The target is a predicted DNA-binding protein with a PD1-like DNA-binding motif, from Halarsenatibacteraceae.

Target sequence: MEYTQVERGRIYALRLEEGDELPETIEELAKMENISSALVLFLGGAEKGSQVVAGPESIEDSKIEPEVKKLPEISEAAGFGTIFPDEDDEPVLHLHAAFGHGEETITGCTRRGVPIWLTGEVIIMELLNHSASRQPDEESGFDLLNIH

Starting minibinder: GHHSGSHLSFMEQMDIFLKMMVKFIQKLPYEKKMDFFLQAFDAFLKNLGNPNFEESLEKDLEKIFEKFKN

In silico complex, binder last:
């Protein structure tokens, strides 16, 4: 286990609209406002065809391959995640959400793109005074949090 | 990761929470959804690592939901 203490910075409330997309719209705001790290909470509508990166945690196939599902219907979503800088100091959002329509619910990561349907609401809590970043990890194939 | 018995990984607990969250917010007026989510998120954090995570969280979310459904 690695850890560092952080301090709370600015808190943003924002409304997403049609034409906005996760994670891109939030990452663009983070660049514009110089937010390098944050806790992010999200709820809102997700368009039909949004790509949800989901899959079994499995190593039976001798490698990790995430499953990508496309939403068959417009869905109501709620999720949370983090922003940390990558190796190039670009803010990267890792947001995990559930997507519901009727009785059906799926969960996954939004990194492949989730266009907003109608509206979304986001709270961003900036994290300060740390050296954490996302670094590529060859074994898992994910960008893992690295604390210096 | 894979587990058995009463031990749930963080990702499994997160998935359970988010699925419950969506089901509750579908029943709330739009203007109450974020306030409910914030309180439910606090309940999620307080229940992490509980051997009875799902049952305990569900009871907490139901209590919170009752405050909002009116």
């Amino acid at each position: 286990m690695e850890y560092t203490q952080v301090e709370r910075g600015r808190i943003y409330a924002l409304r997403l609209e049609e034409g906005d997309e996760l994670p891109e719209t939030i990452e663009e705001l983070a660049k514009m406002e110089n937010i390098s790290s944050a806790l992010v909470l999200f709820l809102g509508g997700a368009e039909k065809g949004s790509q949800v990166v989901a899959g079994p945690e499995s190593i039976e196939d001798s490698k990790i391959e995430p499953e990508v599902k496309k939403l068959p219907e417009i869905s109501e979503a709620a999720g949370f995640g983090t922003i940390f800088p990558d190796e190039d100091d670009e803010p990267v959002l890792h947001l995990h959400a559930a997507f519901g329509h009727g009785e059906e619910t799926i969960t996954g990561c939004t990194r492949r793109g989730v266009p907003i349907w109608l509206t979304g609401e986001v709270i961003i809590m900036e994290l300060l005074n740390h050296s954490a970043s996302r670094q590529p990890d060859e074994e898992s194939g994910f960008d893992l949090l690295n604390i210096h | 990761g894979h587990h058995s018995g009463s031990h749930l990984s963080f990702m499994e607990q997160m998935d359970i929470f988010l699925k419950m969250m969506v089901k509750f917010i579908q029943k709330l007026p739009y203007e109450k959804k974020m306030d409910f989510f914030l309180q439910a998120f606090d309940a999620f954090l307080k229940n992490l690592g509980n051997p009875n995570f799902e049952e305990s969280l569900e009871k907490d979310l139901e209590k919170i939901f009752e405050k909002f459904k009116n």

Every structure and every effect on binding described here comes from computation, not from experiment.

## Step 1: positions 18 and 38

For L to F at position 18 with L to H at position 38, the predicted binding outlook is strongly negative. Binder L18, in helix 1, rests on target G79, F80 and H96 to A98, while L38, in helix 2, only grazes target L41. The variant cannot be placed reliably, so neither substitution can be singled out. The starting design remains the template, the best design so far.

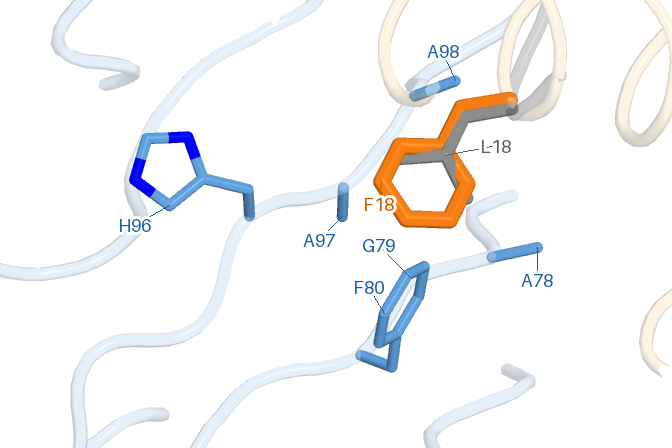
L to F at position 18 near target G79, F80 and H96, with the old side chain gray, the new one orange and the target's residues blue. The close-ups each come from a single predicted structure, whose polar contacts are dashed; a bond that most other predictions lack is treated as absent in the text.

## Step 2: positions 14 and 26

After M to Q at position 14 and Q to M at position 26, both in helix 1, the predicted affinity is higher. Q14 keeps the contacts with target F80 and H96, and its amide adds a hydrogen bond to the F80 backbone. M26 still touches target E76 and also reaches G100 and H101. Either could help, and both enter the template.

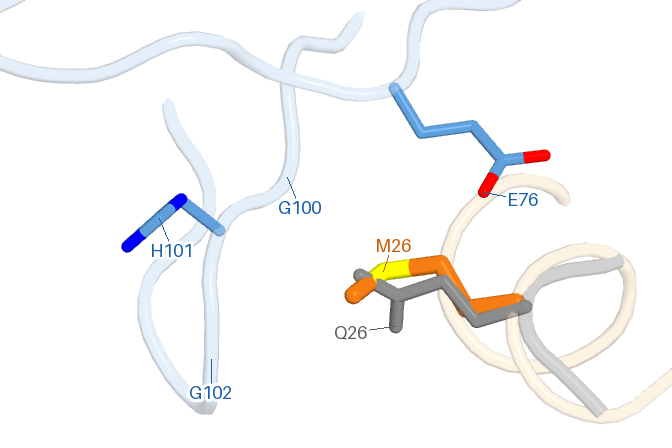
Q to M at position 26, with target E76, G100 and H101.

## Step 3: position 34

The affinity expected from M to F at position 34 trails the template's. Both side chains reach from helix 2 to target L43, E121 and I123. The rigid ring may fit less easily than flexible methionine, since nearby contacts shift: binder F37 loses target L43 while I25 gains it.

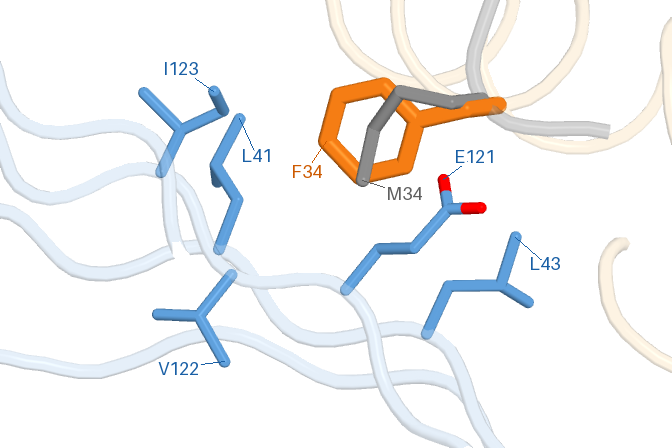
M to F at position 34, with target L43, E121 and I123.

## Step 4: position 41

Modelled binding for F to K at position 41 seems far weaker than the template's. Binder F41, in helix 2, covers the hydrophobic target residues L39, L41 and F80. Charged lysine finds no lasting contact, probably leaving that patch exposed.

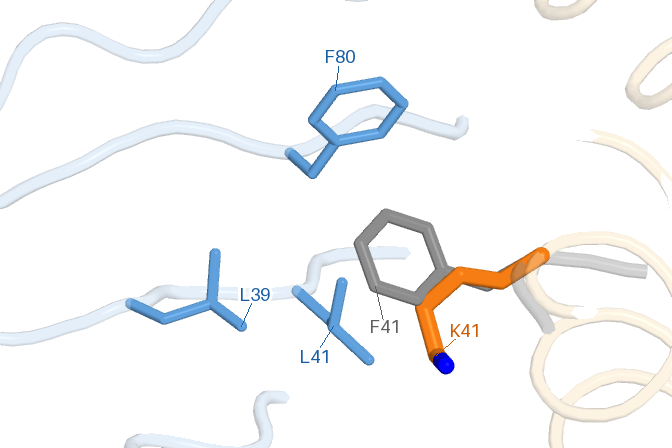
F to K at position 41, with target L39, L41 and F80.

## Step 5: positions 14 and 21

Carrying Q to L at position 14 and M to L at position 21, the binder is predicted to attach much less firmly. In helix 1, L21 sits closer against target A78 than methionine does. L14 still touches target F80 and H96 but cannot make the backbone hydrogen bond, and binder D15 loses its bond to H96. These polar losses may outweigh the added packing.

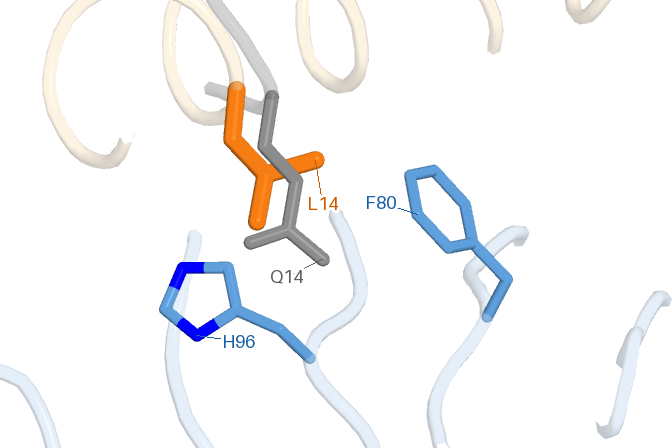
Q to L at position 14, with target F80 and H96.

## Step 6: position 25

For I to K at position 25, the predicted outlook is negative. Isoleucine, in helix 1, leans on target E76. Lysine forms a salt bridge with it and also reaches L43, A77 and A78. However, binder K33 loses its own bridge to E76, so the new charge appears merely to displace an existing partner.

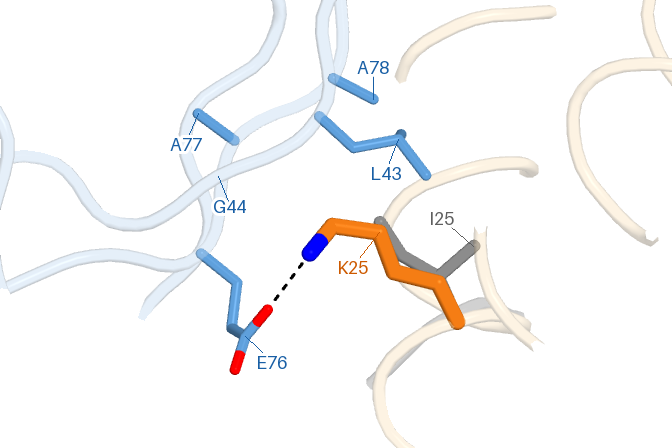
I to K at position 25, with target L43, E76 and A78.

## Step 7: position 14

After Q to V at position 14, the computed affinity is lower. Valine touches target F80 but loses both H96 and the backbone hydrogen bond. A short, nonpolar branch seems a poor replacement for the long amide.

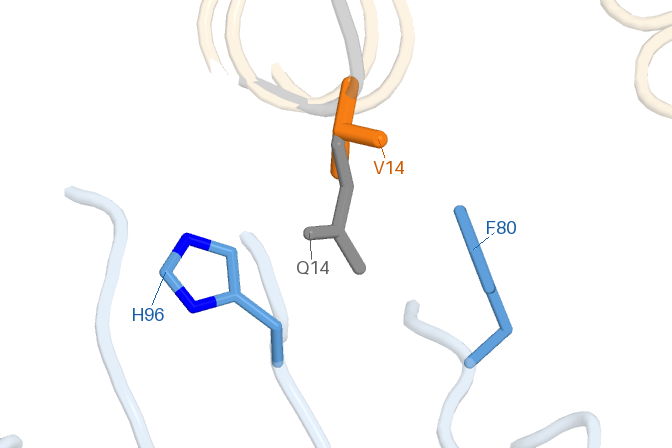
Q to V at position 14, with target F80 and H96.

## Step 8: positions 10 and 30

The affinity predicted for F to M at position 10 with Y to A at position 30 falls below the template's. F10, in helix 1, contacts target F80. Y30, in helix 2, lies against target T119 and E121 and hydrogen-bonds to the latter. Neither replacement holds a contact, so either loss could be responsible.

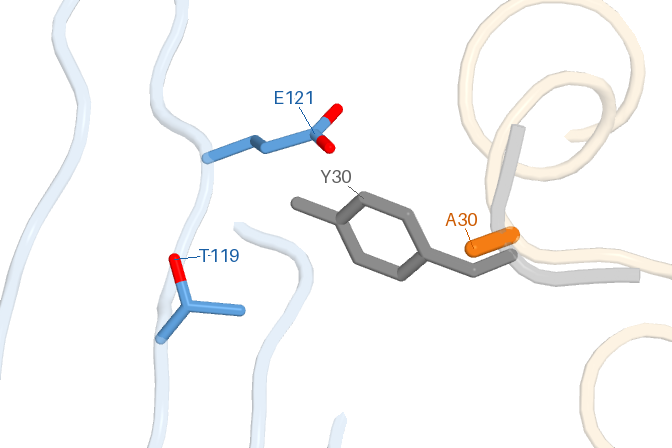
Y to A at position 30, with target T119 and E121.

## Step 9: positions 10 and 34

With F to M at position 10 and M to I at position 34, modelled binding seems far weaker. The template uses these residues against target F80 and the L43, E121 and I123 patch, respectively. The variant has no dependable bound arrangement, so its contacts cannot explain the drop.

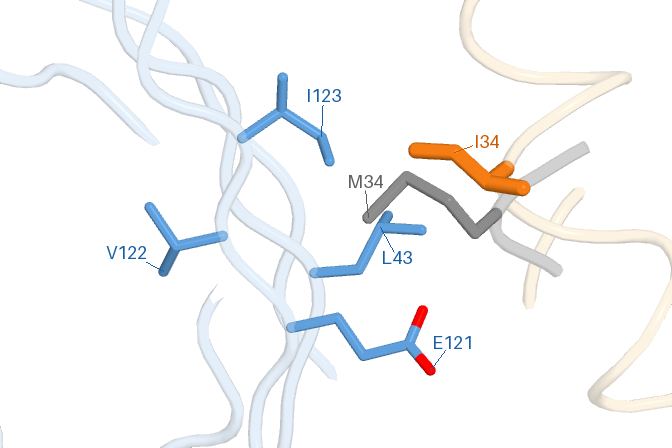
M to I at position 34, with target L43, E121 and I123.

## Step 10: positions 14 and 37

Carrying Q to S at position 14 and F to M at position 37, the binder is expected to attach less firmly. Serine only brushes target F80 and is probably too short to bond to its backbone. M37, in helix 2, keeps the ring's contacts with target L41, F42 and L43. Position 14 is the likelier cause, though it is not isolated here.

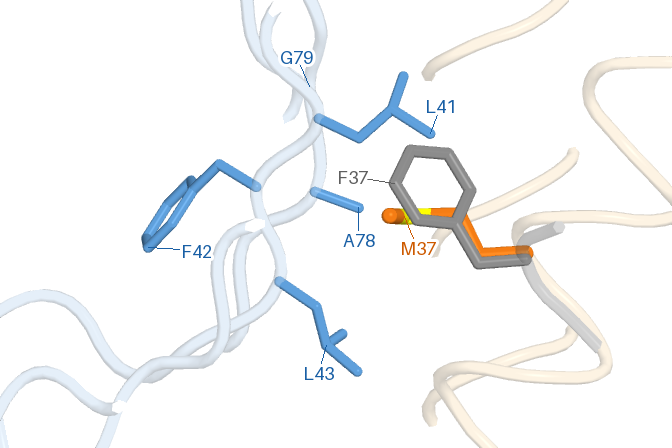
F to M at position 37, with target L41, F42 and L43.

## Step 11: position 25

For I to R at position 25, the predicted outlook is strongly negative. Arginine bridges to target E76 and touches L43, but along helix 1, D15 loses its bond to target H96, V22 leaves A78 and M26 leaves G100. As with lysine, a long cation here seems to disturb more than it adds.

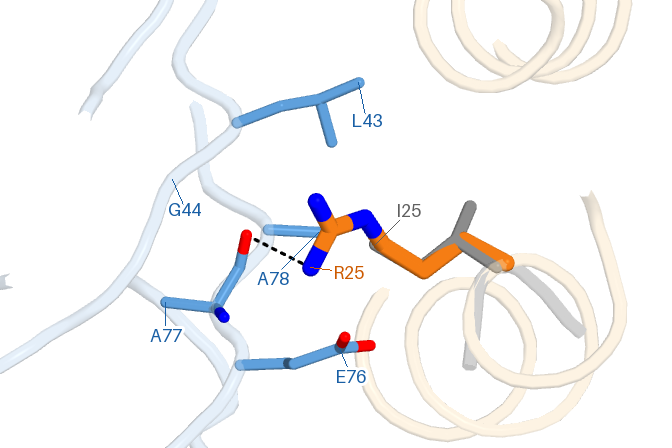
I to R at position 25, with target L43 and E76.

## Step 12: position 18

After L to E at position 18, the predicted affinity is higher. Glutamate retains leucine's packing against target G79, H96, A97 and A98 and adds hydrogen bonds to H96 and the F80 backbone. Burying a carboxylate is usually costly, but these polar partners apparently repay it. E18 joins the template.

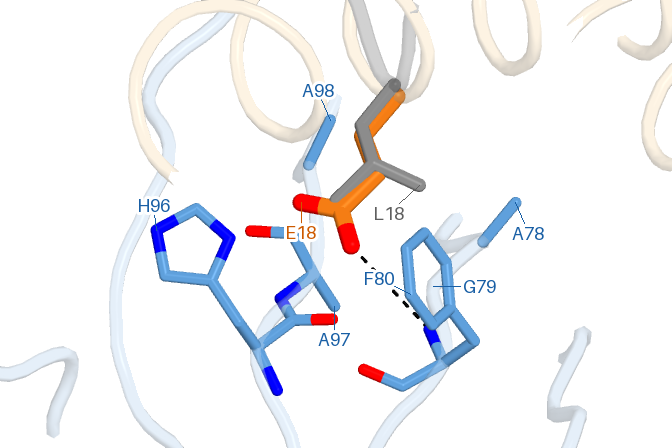
L to E at position 18, with target G79, F80 and H96.

## Step 13: positions 15, 21 and 56

The affinity computed for D to S at position 15, M to A at position 21 and S to A at position 56 exceeds the template's. S15 gives up a hydrogen bond to target T107, and A21 leaves target A78, which binder F37 now reaches. Binder K23 replaces K19 against target T105. Position 56, in helix 3, makes no stable target contact with either side chain. The contacts do not clearly explain the gain, and all three substitutions are carried forward.

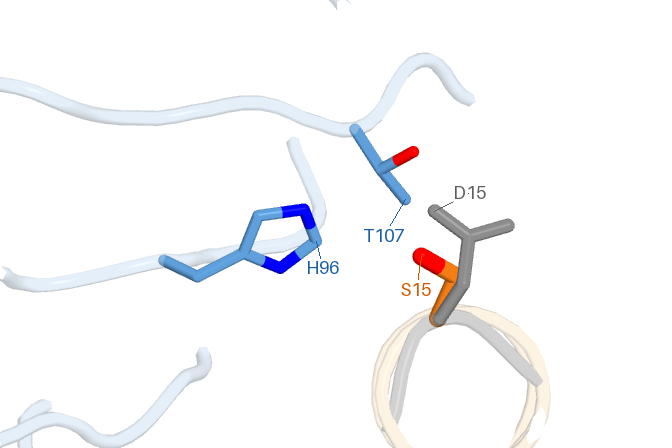
D to S at position 15, with target H96 and T107.

## Step 14: position 18

Modelled binding for E to Q at position 18 seems far weaker than the template's. Glutamine has nearly the same shape and keeps the bond to the target's F80 backbone, but it loses H96, as does binder Q14. This suggests that the pairing of carboxylate and histidine matters greatly.

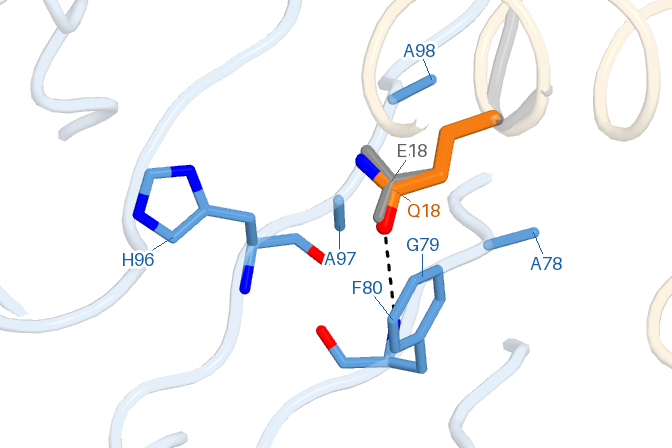
E to Q at position 18, with target F80 and H96.

## Step 15: positions 18, 33 and 41

Carrying E to K at position 18, K to R at position 33 and F to Y at position 41, the binder is predicted to attach much less firmly. These alter the partners of target H96, E76 and the L39 patch, and no trustworthy complex emerges. Reversing the charge beside H96 is a plausible but unproven cause.

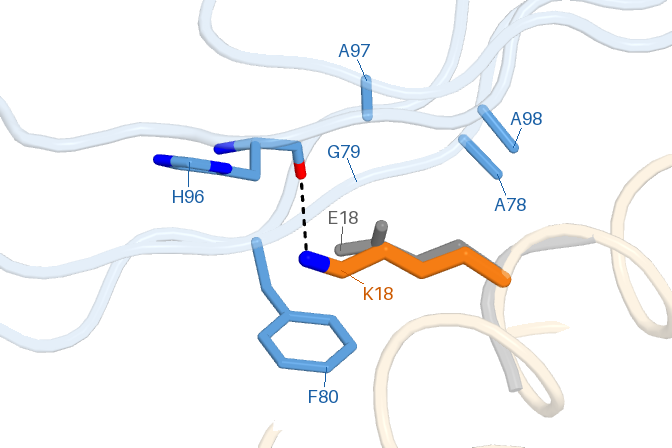
E to K at position 18, with target F80 and H96.

## Step 16: positions 10, 18 and 30

For F to N at position 10, E to M at position 18 and Y to K at position 30, the predicted outlook is strongly negative. N10 leaves target F80, M18 fills its site without either hydrogen bond, and K30 loses the bond to target E121. Binder Q14 also loses its backbone bond, so the damage is probably shared.

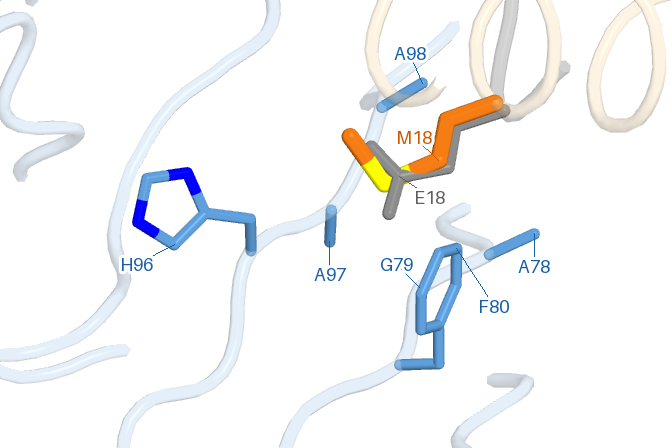
E to M at position 18, with target G79, F80 and H96.

## Step 17: position 41

After F to G at position 41, the expected affinity is much lower. Glycine abandons target L39, L41 and F80 and may also loosen helix 2. Together with the lysine result, this points to a need for hydrophobic bulk.

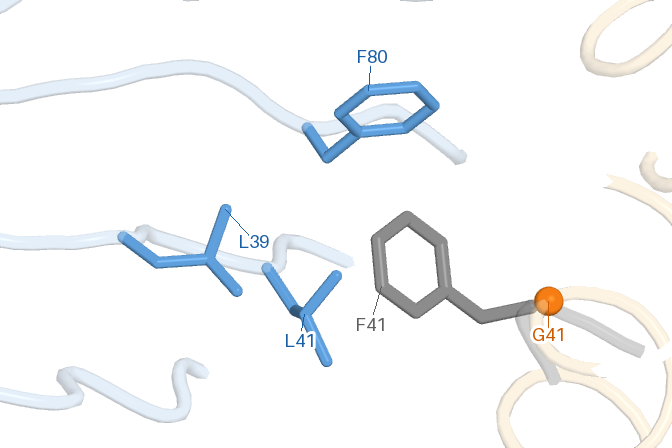
F to G at position 41, with target L39, L41 and F80.

## Step 18: position 14

The affinity predicted for Q to H at position 14 falls far short of the template's. Histidine preserves the bond to the target's F80 backbone and the packing on F80 and H96, although binder M11 loses H96. The contacts explain little of the drop, but the hydrogen bond alone is evidently insufficient.

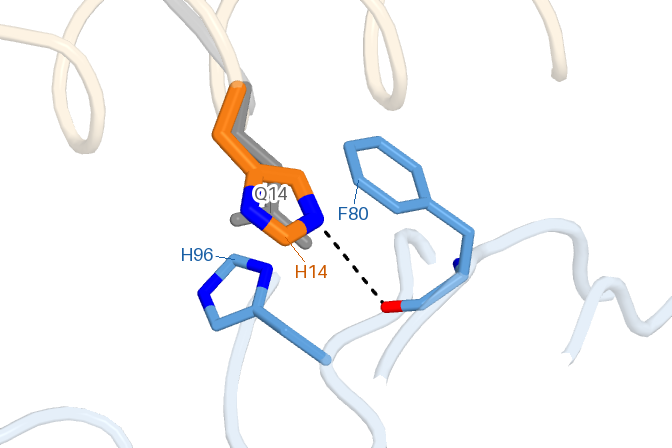
Q to H at position 14, with target F80 and H96.

## Step 19: positions 18, 26 and 30

With E to L at position 18, M to S at position 26 and Y to H at position 30, modelled binding seems far weaker. L18 forfeits both hydrogen bonds, S26 no longer reaches target G100 and H101, and H30 keeps the bond to target E121 but loses T119. The reversal of step 12 probably contributes.

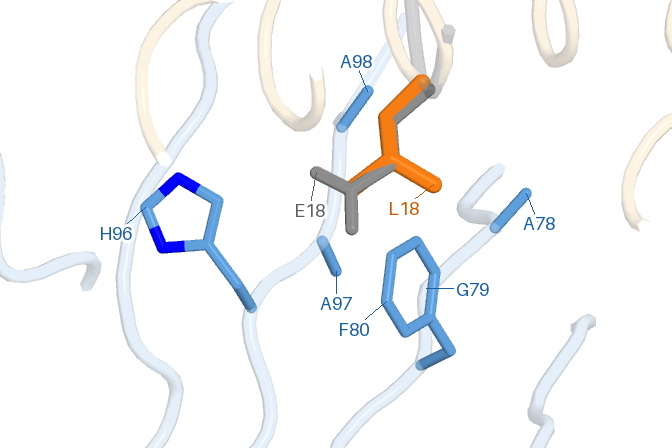
E to L at position 18, with target G79, F80 and H96.

## The resulting design

The best design is the template from step 13, carrying Q14, S15, E18, A21, M26 and A56. Its interface is modelled with confidence, and its predicted binding is far stronger than the starting design's.

Final sequence: GHHSGSHLSFMEQQSIFEKMAVKFIMKLPYEKKMDFFLQAFDAFLKNLGNPNFEEALEKDLEKIFEKFKN

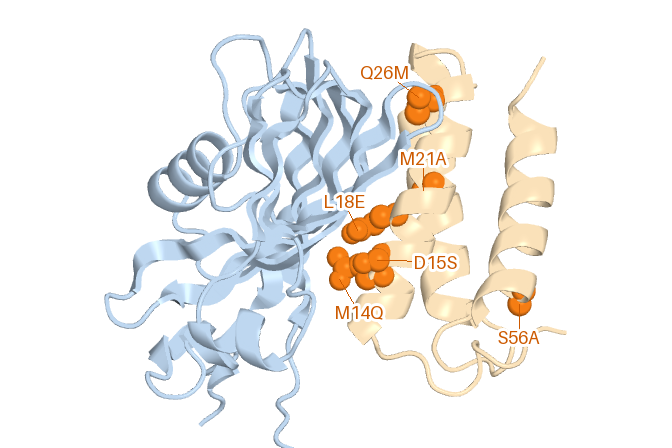
The final complex, with the target pale blue, the binder pale orange and the side chains that differ from the start as orange spheres.

The predictions favor two binder helices laid across the target's strands. Helix 1 supplies a polar center, with glutamate at position 18 bonding to target H96 and the F80 backbone, and glutamine at position 14 bonding to that backbone too. Neither is well served by the alternatives tried, even those of similar shape or bonding ability.

Around this center, the predictions favor hydrophobic cover: phenylalanine at position 41 over target L39, L41 and F80, and flexible methionine at position 34 against L43 and I123. Binder F10, M26, Y30 and F37, and the small side chains at positions 15 and 21, are also favored, though only on evidence from combined substitutions. Binder K33 already pairs with target E76, so position 25 is better left as isoleucine. The predictions argue against a long cation there, a phenyl ring at position 34, lysine or glycine at position 41, and loss of the carboxylate at position 18.